# Mutational analysis of a nanobody designed against a Eubacterium phosphoesterase

The starting design is a nanobody (VHH) that rests against helical and loop surfaces of a Eubacterium phosphoesterase, using its CDRs and part of its framework. All structures, and all gains, losses or ties in binding, are computed estimates and have not been measured.

Target sequence, possibly a single domain: MKKVIIISDSHGNLDNVRKIVEKEKNYDMVIHLGDLIGQDDLLKEICKCEIKCVRGNCDLMSENPLFDVVEVEKNKIFITHGHCFGVNFGVEKLCYAAEEEGCKIAMYGHTHYPANSVYGGIIVVNPGSVSQPRQLNHKPTYGILTVDDSGKLDVRIQYV

Starting nanobody: DVQLQESGGGSVQAGGSLTLSCTASGLISTIYLTGWYRQAPGKERELIATIFSSGRTHYKDSVQGRFIITRDNTGDNTKSTVTLQMNRLKPEDTAVYYCNTVNTNQPGQTWGQGTRVTVSS

This is the structural model for those sequences.
Amino acid sequence: MKKVIIISDSHGNLDNVRKIVEKEKNYDMVIHLGDLIGQDDLLKEICKCEIKCVRGNCDLMSENPLFDVVEVEKNKIFITHGHCFGVNFGVEKLCYAAEEEGCKIAMYGHTHYPANSVYGGIIVVNPGSVSQPRQLNHKPTYGILTVDDSGKLDVRIQYV
Amino acid sequence: DVQLQESGGGSVQAGGSLTLSCTASGLISTIYLTGWYRQAPGKERELIATIFSSGRTHYKDSVQGRFIITRDNTGDNTKSTVTLQMNRLKPEDTAVYYCNTVNTNQPGQTWGQGTRVTVSS
Repeated sequence: MKKVIIISDSHGNLDNVRKIVEKEKNYDMVIHLGDLIGQDDLLKEICKCEIKCVRGNCDLMSENPLFDVVEVEKNKIFITHGHCFGVNFGVEKLCYAAEEEGCKIAMYGHTHYPANSVYGGIIVVNPGSVSQPRQLNHKPTYGILTVDDSGKLDVRIQYV
Repeated sequence: DVQLQESGGGSVQAGGSLTLSCTASGLISTIYLTGWYRQAPGKERELIATIFSSGRTHYKDSVQGRFIITRDNTGDNTKSTVTLQMNRLKPEDTAVYYCNTVNTNQPGQTWGQGTRVTVSS
């Protein structure tokens, strides 16, 4: 079984990431979906695992890619911050890109609203913001992806 | 940098055809996809057609079979043109049409100025 922590929009504050890694303890990878604001080295220090990052709209000097494909067991995952795919206008373009790259899962950030849905056969996930949530309850969130040995997946959104 | 210019809008009677063009200039080798959006008065901007650098296309159901998106892949690497052939136009197609690109090396989206299409009964 593989366990992946999904975080986004930390905006210069990784305090809640420290809480997440202490709480979850056993995980294989962390995906950060952007607006990391130059804290790449600190994130690596906190998580002590393989990390995949994409560049957010606030990451002006980042060398991270605008989008990427991550493979976990037999599952291809399209990851992006989402601003370049217009996720504020809907997830259609994001899902077309996931399909173009052969992915059944698309992950995005940018909106600071958690989401977990299906569009056109694509599982579409936003972990929300780990530090600056915008949904009504204002509780920071993150995502967990688990993939069993047969490649069966589960994705859920958690409060910090 | 990529700059976009839409053209080809105008007025046409229902049942007619128009061809819109989206000409990209600048660092066009970084274009991953080009999309056509439209915005009717009082409505939100909607994605209607997409073409990837690979040539793969996607269409919104309301335009599928009537609109055709294509890319000119001729050898001049300083400009790229994506066209939207709009056939069997309906009054409901009246909108401002925008093109937009997703690029591998630019933050955010690049938008054109828009071109108006009016379809009269």

Residues are numbered sequentially along each chain, without an antibody numbering scheme. In CDR1, Tyr32 lies against target Phe67 and Phe85 and hydrogen-bonds to target Glu101. CDR2 covers the target helix bearing Tyr96, Ala97 and Glu100, while CDR3 reaches the target loops containing Phe67, Cys84 and Phe85. Target Lys93 is surrounded by the binder's Leu33, Tyr37, Leu47, Asn100 and Gln109.

Each candidate is made from, and compared with, the incumbent, meaning the best design up to that point. All mutations are in the binder.

## 1. H58L/P107Y

Carrying H58L/P107Y, the nanobody is predicted to be a much weaker binder than the incumbent. In the starting design, His58 of CDR2 rests on target Tyr96, and Pro107 of CDR3 only grazes target Arg55, Leu66 and His83. The candidate cannot be placed reliably on the target. Replacing proline with bulky tyrosine may loosen or crowd the loop, but either mutation could be responsible.

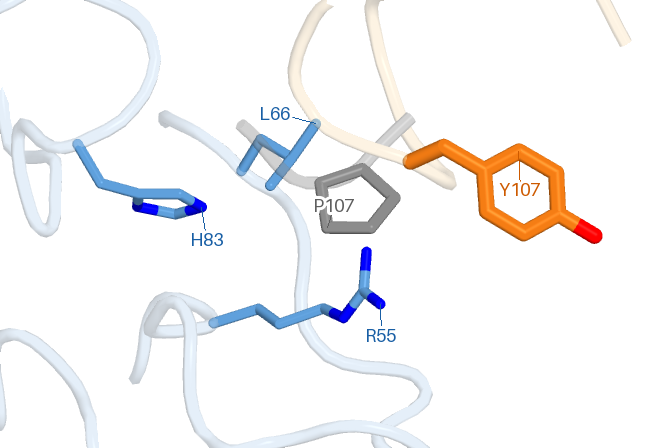
P107Y near target Arg55, Leu66 and His83, with the old side chain in gray, the new one in orange and target residues in blue. Here and below, any dashes link polar atoms that lie close in one sampled model; some don't hold up in repeat predictions, and the text doesn't count them.

## 2. N100Y/G108L

Here N100Y/G108L sharply lowers predicted binding. Within CDR3, Asn100 originally hydrogen-bonds to target Lys93, and Gly108 skims target His83 and Cys84. No dependable binding geometry emerges for the candidate. Both replacements add considerable bulk, and leucine also restricts the backbone more than glycine does, so the pair may simply not fit.

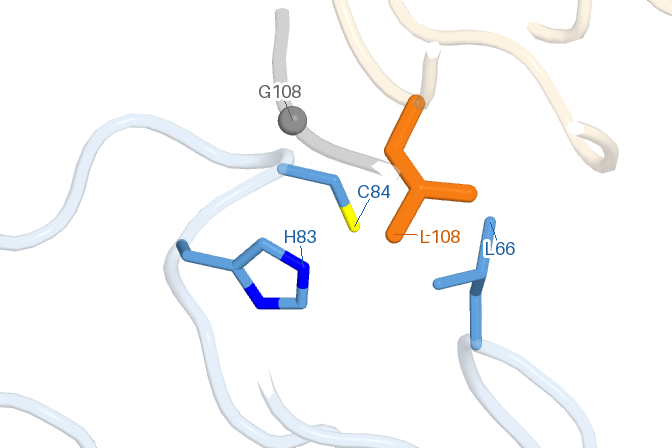
G108L, overlaid on the earlier design's pose, near target Leu66, His83 and Cys84.

## 3. F52R

F52R is expected to impair binding severely. Phe52 of CDR2 lies across target Tyr96, Ala97 and Glu100, and with arginine the binder's position becomes uncertain. Although nearby glutamates might seem to invite a positive charge, this spot appears to need the broad nonpolar face of a ring.

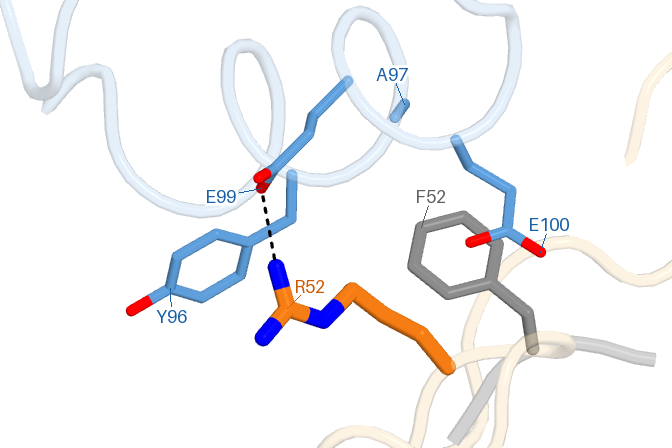
F52R beside target Tyr96, Ala97, Glu99 and Glu100.

## 4. Y32K/Q106R

With Y32K/Q106R, the nanobody is modelled as a far weaker binder than the incumbent. Tyr32 combines aromatic packing on target Phe67 and Phe85 with a hydrogen bond to target Glu101, whereas Gln106 of CDR3 only brushes target Leu66. The candidate has no well-defined placement. Lysine could in principle pair with the glutamate but would give up the ring, a plausible cost that cannot be separated from the effect of Q106R.

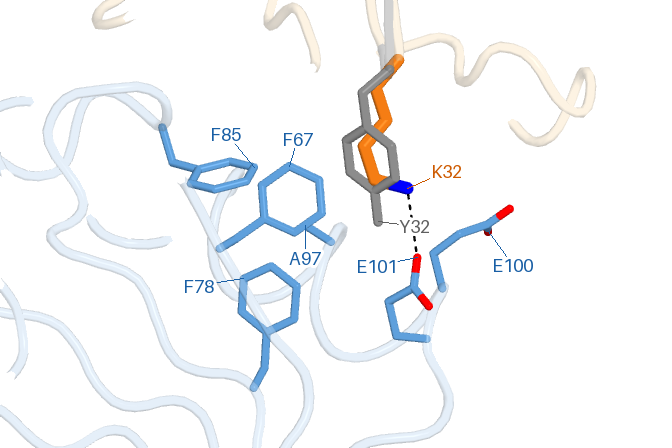
Y32K among target Phe67, Phe78, Phe85 and Glu101.

## 5. F52K

Here F52K greatly reduces computed binding. The packing of Phe52 on target Tyr96, Ala97 and Glu100 again gives way to an unresolved complex. Both long cationic side chains fare poorly, suggesting that possible attraction to the target's acidic residues does not repay the loss of the phenyl ring.

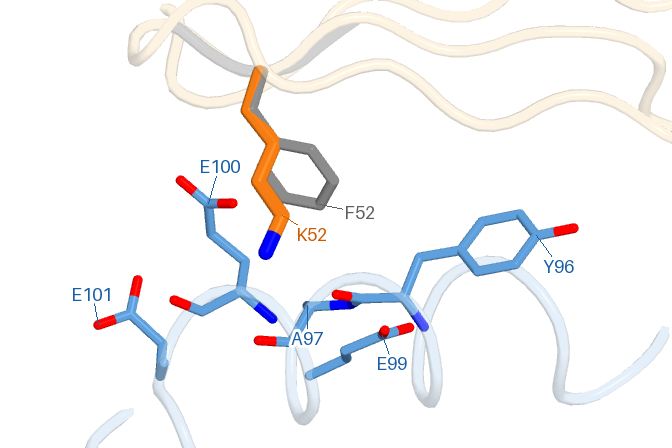
F52K, overlaid on the earlier design's pose, near target Tyr96, Ala97 and Glu100.

## 6. Y32I

Y32I is predicted to weaken binding substantially, and the resulting arrangement is too uncertain to assign contacts. Isoleucine is hydrophobic, as would suit target Phe67 and Phe85, but it is shorter than tyrosine and its side chain cannot hydrogen-bond to target Glu101. Nonpolar character alone therefore seems insufficient in this part of CDR1.

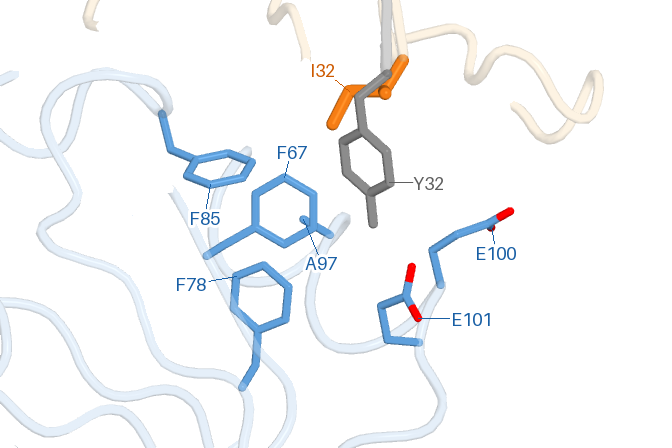
Y32I among target Phe67, Phe78, Phe85 and Glu101.

## 7. F52Y/V102I

Carrying F52Y/V102I, the nanobody is expected to bind much more weakly than the incumbent. Phe52 originally covers target Tyr96, Ala97 and Glu100, and Val102 of CDR3 sits against target Cys84 and Phe85. The mutations add only a hydroxyl and a methyl group, yet the candidate finds no reliable position. One site may be sensitive to small changes in shape, although the contacts do not reveal which.

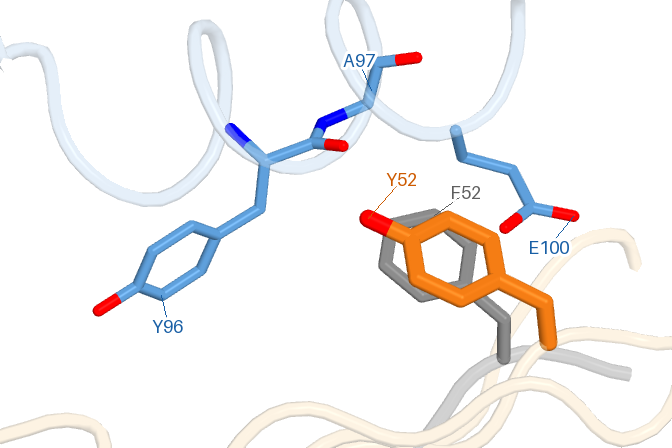
F52Y beside target Tyr96, Ala97 and Glu100.

## 8. Y32H

Here Y32H causes a large drop in predicted binding, and the complex is again poorly defined. Histidine retains a ring and the ability to hydrogen-bond, but is smaller and more polar than tyrosine. Together with the isoleucine and lysine results, this suggests that the site needs a large ring against target Phe67 and Phe85 with enough reach to meet target Glu101.

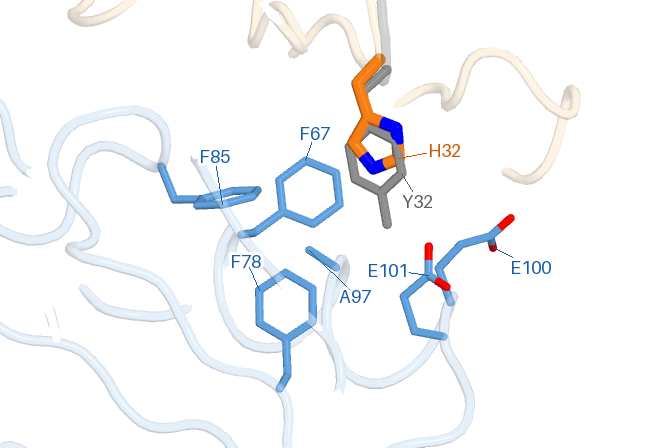
Y32H among target Phe67, Phe78, Phe85 and Glu101.

## 9. L33I

L33I is predicted to improve binding. Leu33 of CDR1 contacts target Lys93, and isoleucine keeps that contact while also reaching target Phe85. Elsewhere, binder Thr50 comes to rest on target Tyr96 and binder Gln106 on target Arg55, while binder Gln109 loses its hydrogen bond to target Lys93. Branching closer to the backbone may fit this nonpolar surface better and slightly reseat the nanobody. The candidate becomes the incumbent.

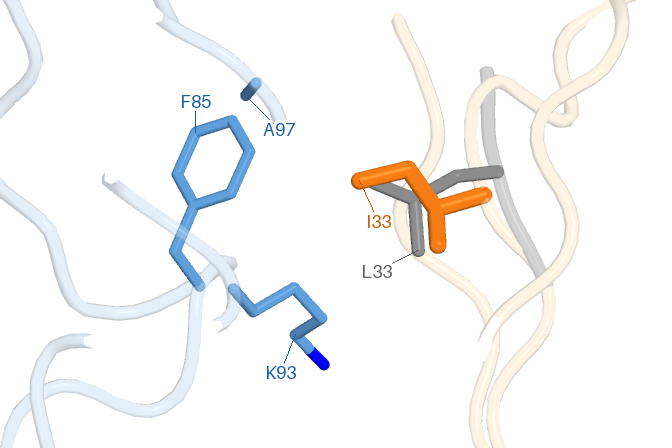
L33I near target Phe85, Lys93 and Ala97.

## 10. Q106S/Q109D

With Q106S/Q109D, the nanobody is computed to be a stronger binder than the incumbent. Ser106 gives up the glutamine's contact with target Arg55 and only grazes target Leu66. Asp109 stays against target Cys84 but lacks the glutamine's hydrogen bond to the backbone of target His83.

The backbone of binder Pro107 now hydrogen-bonds to that histidine, while binder Val102 loses a contact with target Lys93. The shorter side chains may let CDR3 settle more favorably, although this comparison cannot apportion the gain. Both mutations are carried forward.

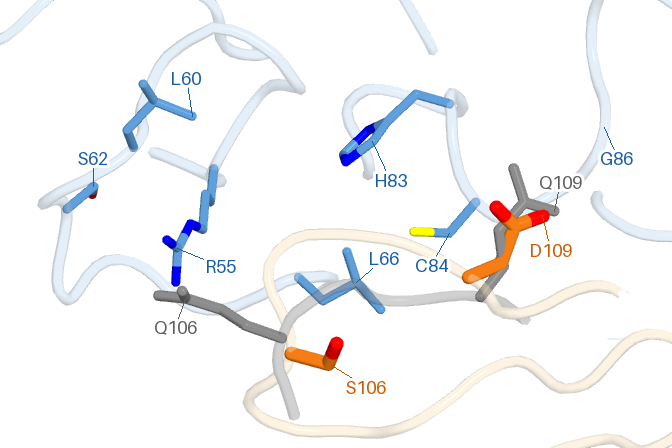
Q109D and Q106S near target Arg55, Leu66, His83 and Cys84.

## 11. H58N/V102M

Here H58N/V102M raises predicted binding. Asn58 remains against target Tyr96, as histidine was. Met102 keeps the valine's contacts with target Cys84 and Phe85 and extends to target Leu66 and Phe67, consistent with a long, flexible side chain filling out a hydrophobic patch.

Binder Leu47 also gains contact with target Glu92, and binder Arg56 meets target Glu99 and hydrogen-bonds to its backbone. In exchange, Ile33 leaves target Phe85, and framework Tyr37 loses its packing and hydrogen bond with target Lys93. Neither mutation is tested alone, so the credit belongs to the pair, and both enter the incumbent.

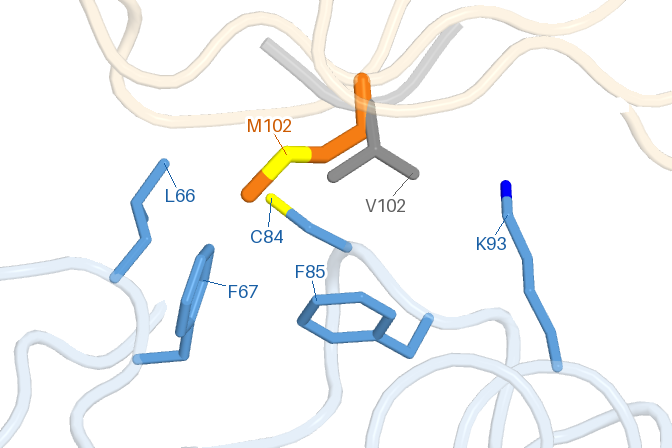
V102M among target Leu66, Phe67, Cys84, Phe85 and Lys93.

## 12. F52P/D109N

F52P/D109N is expected to impair binding heavily, leaving no trustworthy model of the complex. Proline removes the ring that covers target Tyr96, Ala97 and Glu100, and constrains the CDR2 backbone. Asparagine removes the negative charge from the residue beside target Cys84. Either change could account for the loss.

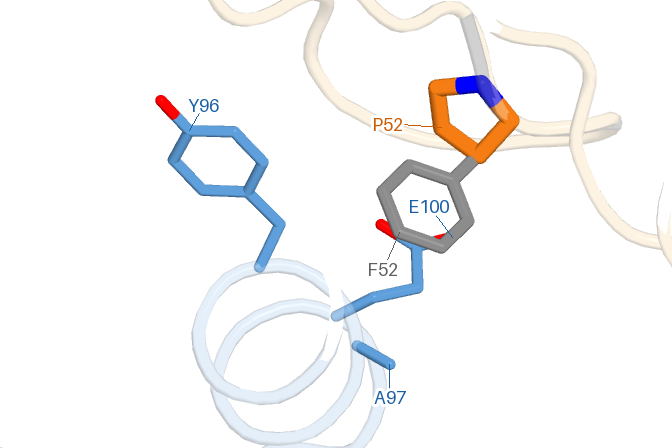
F52P, overlaid on the earlier design's pose, near target Tyr96, Ala97 and Glu100.

## 13. Y59M

Carrying Y59M, the nanobody is predicted to bind about as well as the incumbent. Both tyrosine and methionine at this CDR2 position make only glancing contact with target Tyr96, which probably explains the tolerance. Binder Arg56 loses its packing on target Glu99 without evident cost. The mutation is not retained.

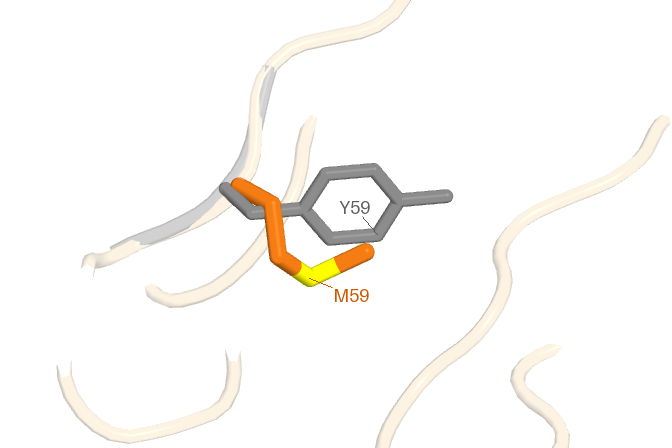
Y59M, with no target residue close enough to be drawn.

## 14. F52V/P107A

Here F52V/P107A markedly lowers modelled binding. Val52 still touches target Glu100 but no longer reaches target Tyr96 or Ala97. Ala107 lacks the proline's backbone hydrogen bond to target His83 and merely skims the surrounding loops. Binder Arg56 also loses its hydrogen bond to the backbone of target Glu99. Both CDR2 and CDR3 thus give up contacts, and both losses may contribute.

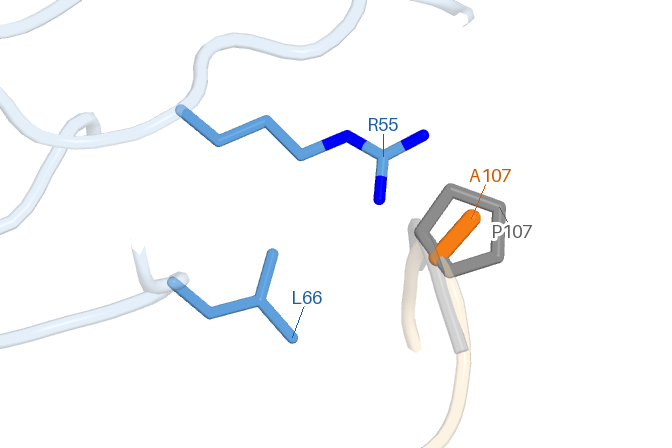
P107A near target Arg55 and Leu66.

## 15. D109Q

D109Q, which restores the starting residue, is predicted to weaken binding greatly. Like aspartate, glutamine lies against target Cys84, and it also regains the hydrogen bond to the backbone of target His83, so the contacts do not explain the decline. This single mutation nevertheless shows that aspartate is favored over glutamine in this background. Its compactness, or its charge in the vicinity of target Lys93, may be the reason.

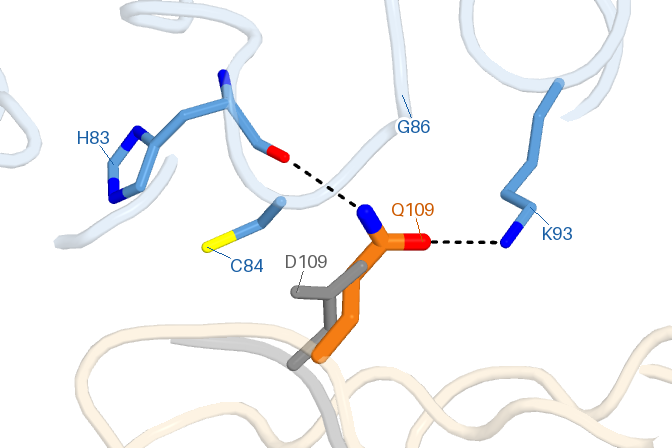
D109Q near target His83, Cys84, Gly86 and Lys93.

## The final design

The best design overall is candidate 11, which carries L33I/H58N/V102M/Q106S/Q109D. It is predicted to bind far more strongly than the starting nanobody, and its interface is modelled with confidence.

Final nanobody: DVQLQESGGGSVQAGGSLTLSCTASGLISTIYITGWYRQAPGKERELIATIFSSGRTNYKDSVQGRFIITRDNTGDNTKSTVTLQMNRLKPEDTAVYYCNTMNTNSPGDTWGQGTRVTVSS

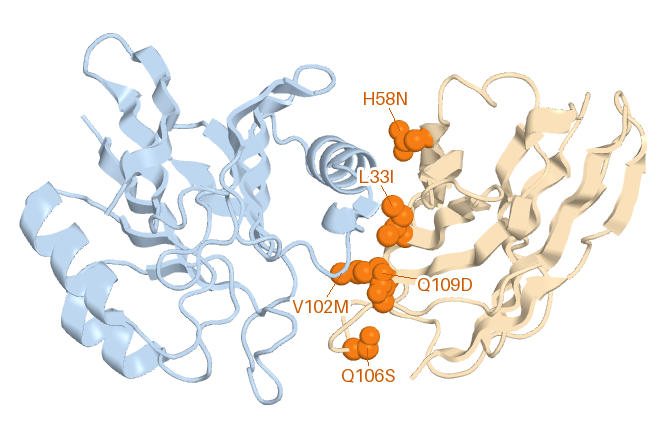
The final complex, with the target in pale blue, the binder in pale orange and side chains that differ from the start as orange spheres.

## What the predictions favor for this target

The predictions favor two aromatic anchors on the binder. Tyr32 joins the target's Phe67/Phe85 patch to its Glu101, and Phe52 covers the helix at target Tyr96, Ala97 and Glu100. Beside them, Ile33 is preferred to leucine against target Lys93, and flexible, nonpolar Met102, introduced together with Asn58, spans target Leu66, Phe67, Cys84 and Phe85. In CDR3, the favored combination includes small Ser106, Pro107 with its backbone bonded to target His83, and short, acidic Asp109 beside target Cys84.

Other contacts support the modelled interface but are not tested individually. Binder Arg56 forms salt bridges with target Glu99 and Glu100, binder Ser54 hydrogen-bonds to target Glu100, and binder Asn100 to target Lys93. Framework Tyr37, Arg45 and Trp111 gather around target Phe89, while Leu47, Thr50 and Asn58 lie against target Tyr96.

The clearest changes to avoid are a positive charge in place of Phe52, a smaller or nonaromatic residue in place of Tyr32, and glutamine in place of Asp109. Bulky residues at binder positions 100, 107 and 108 are also suspect, although that evidence comes only from paired mutations.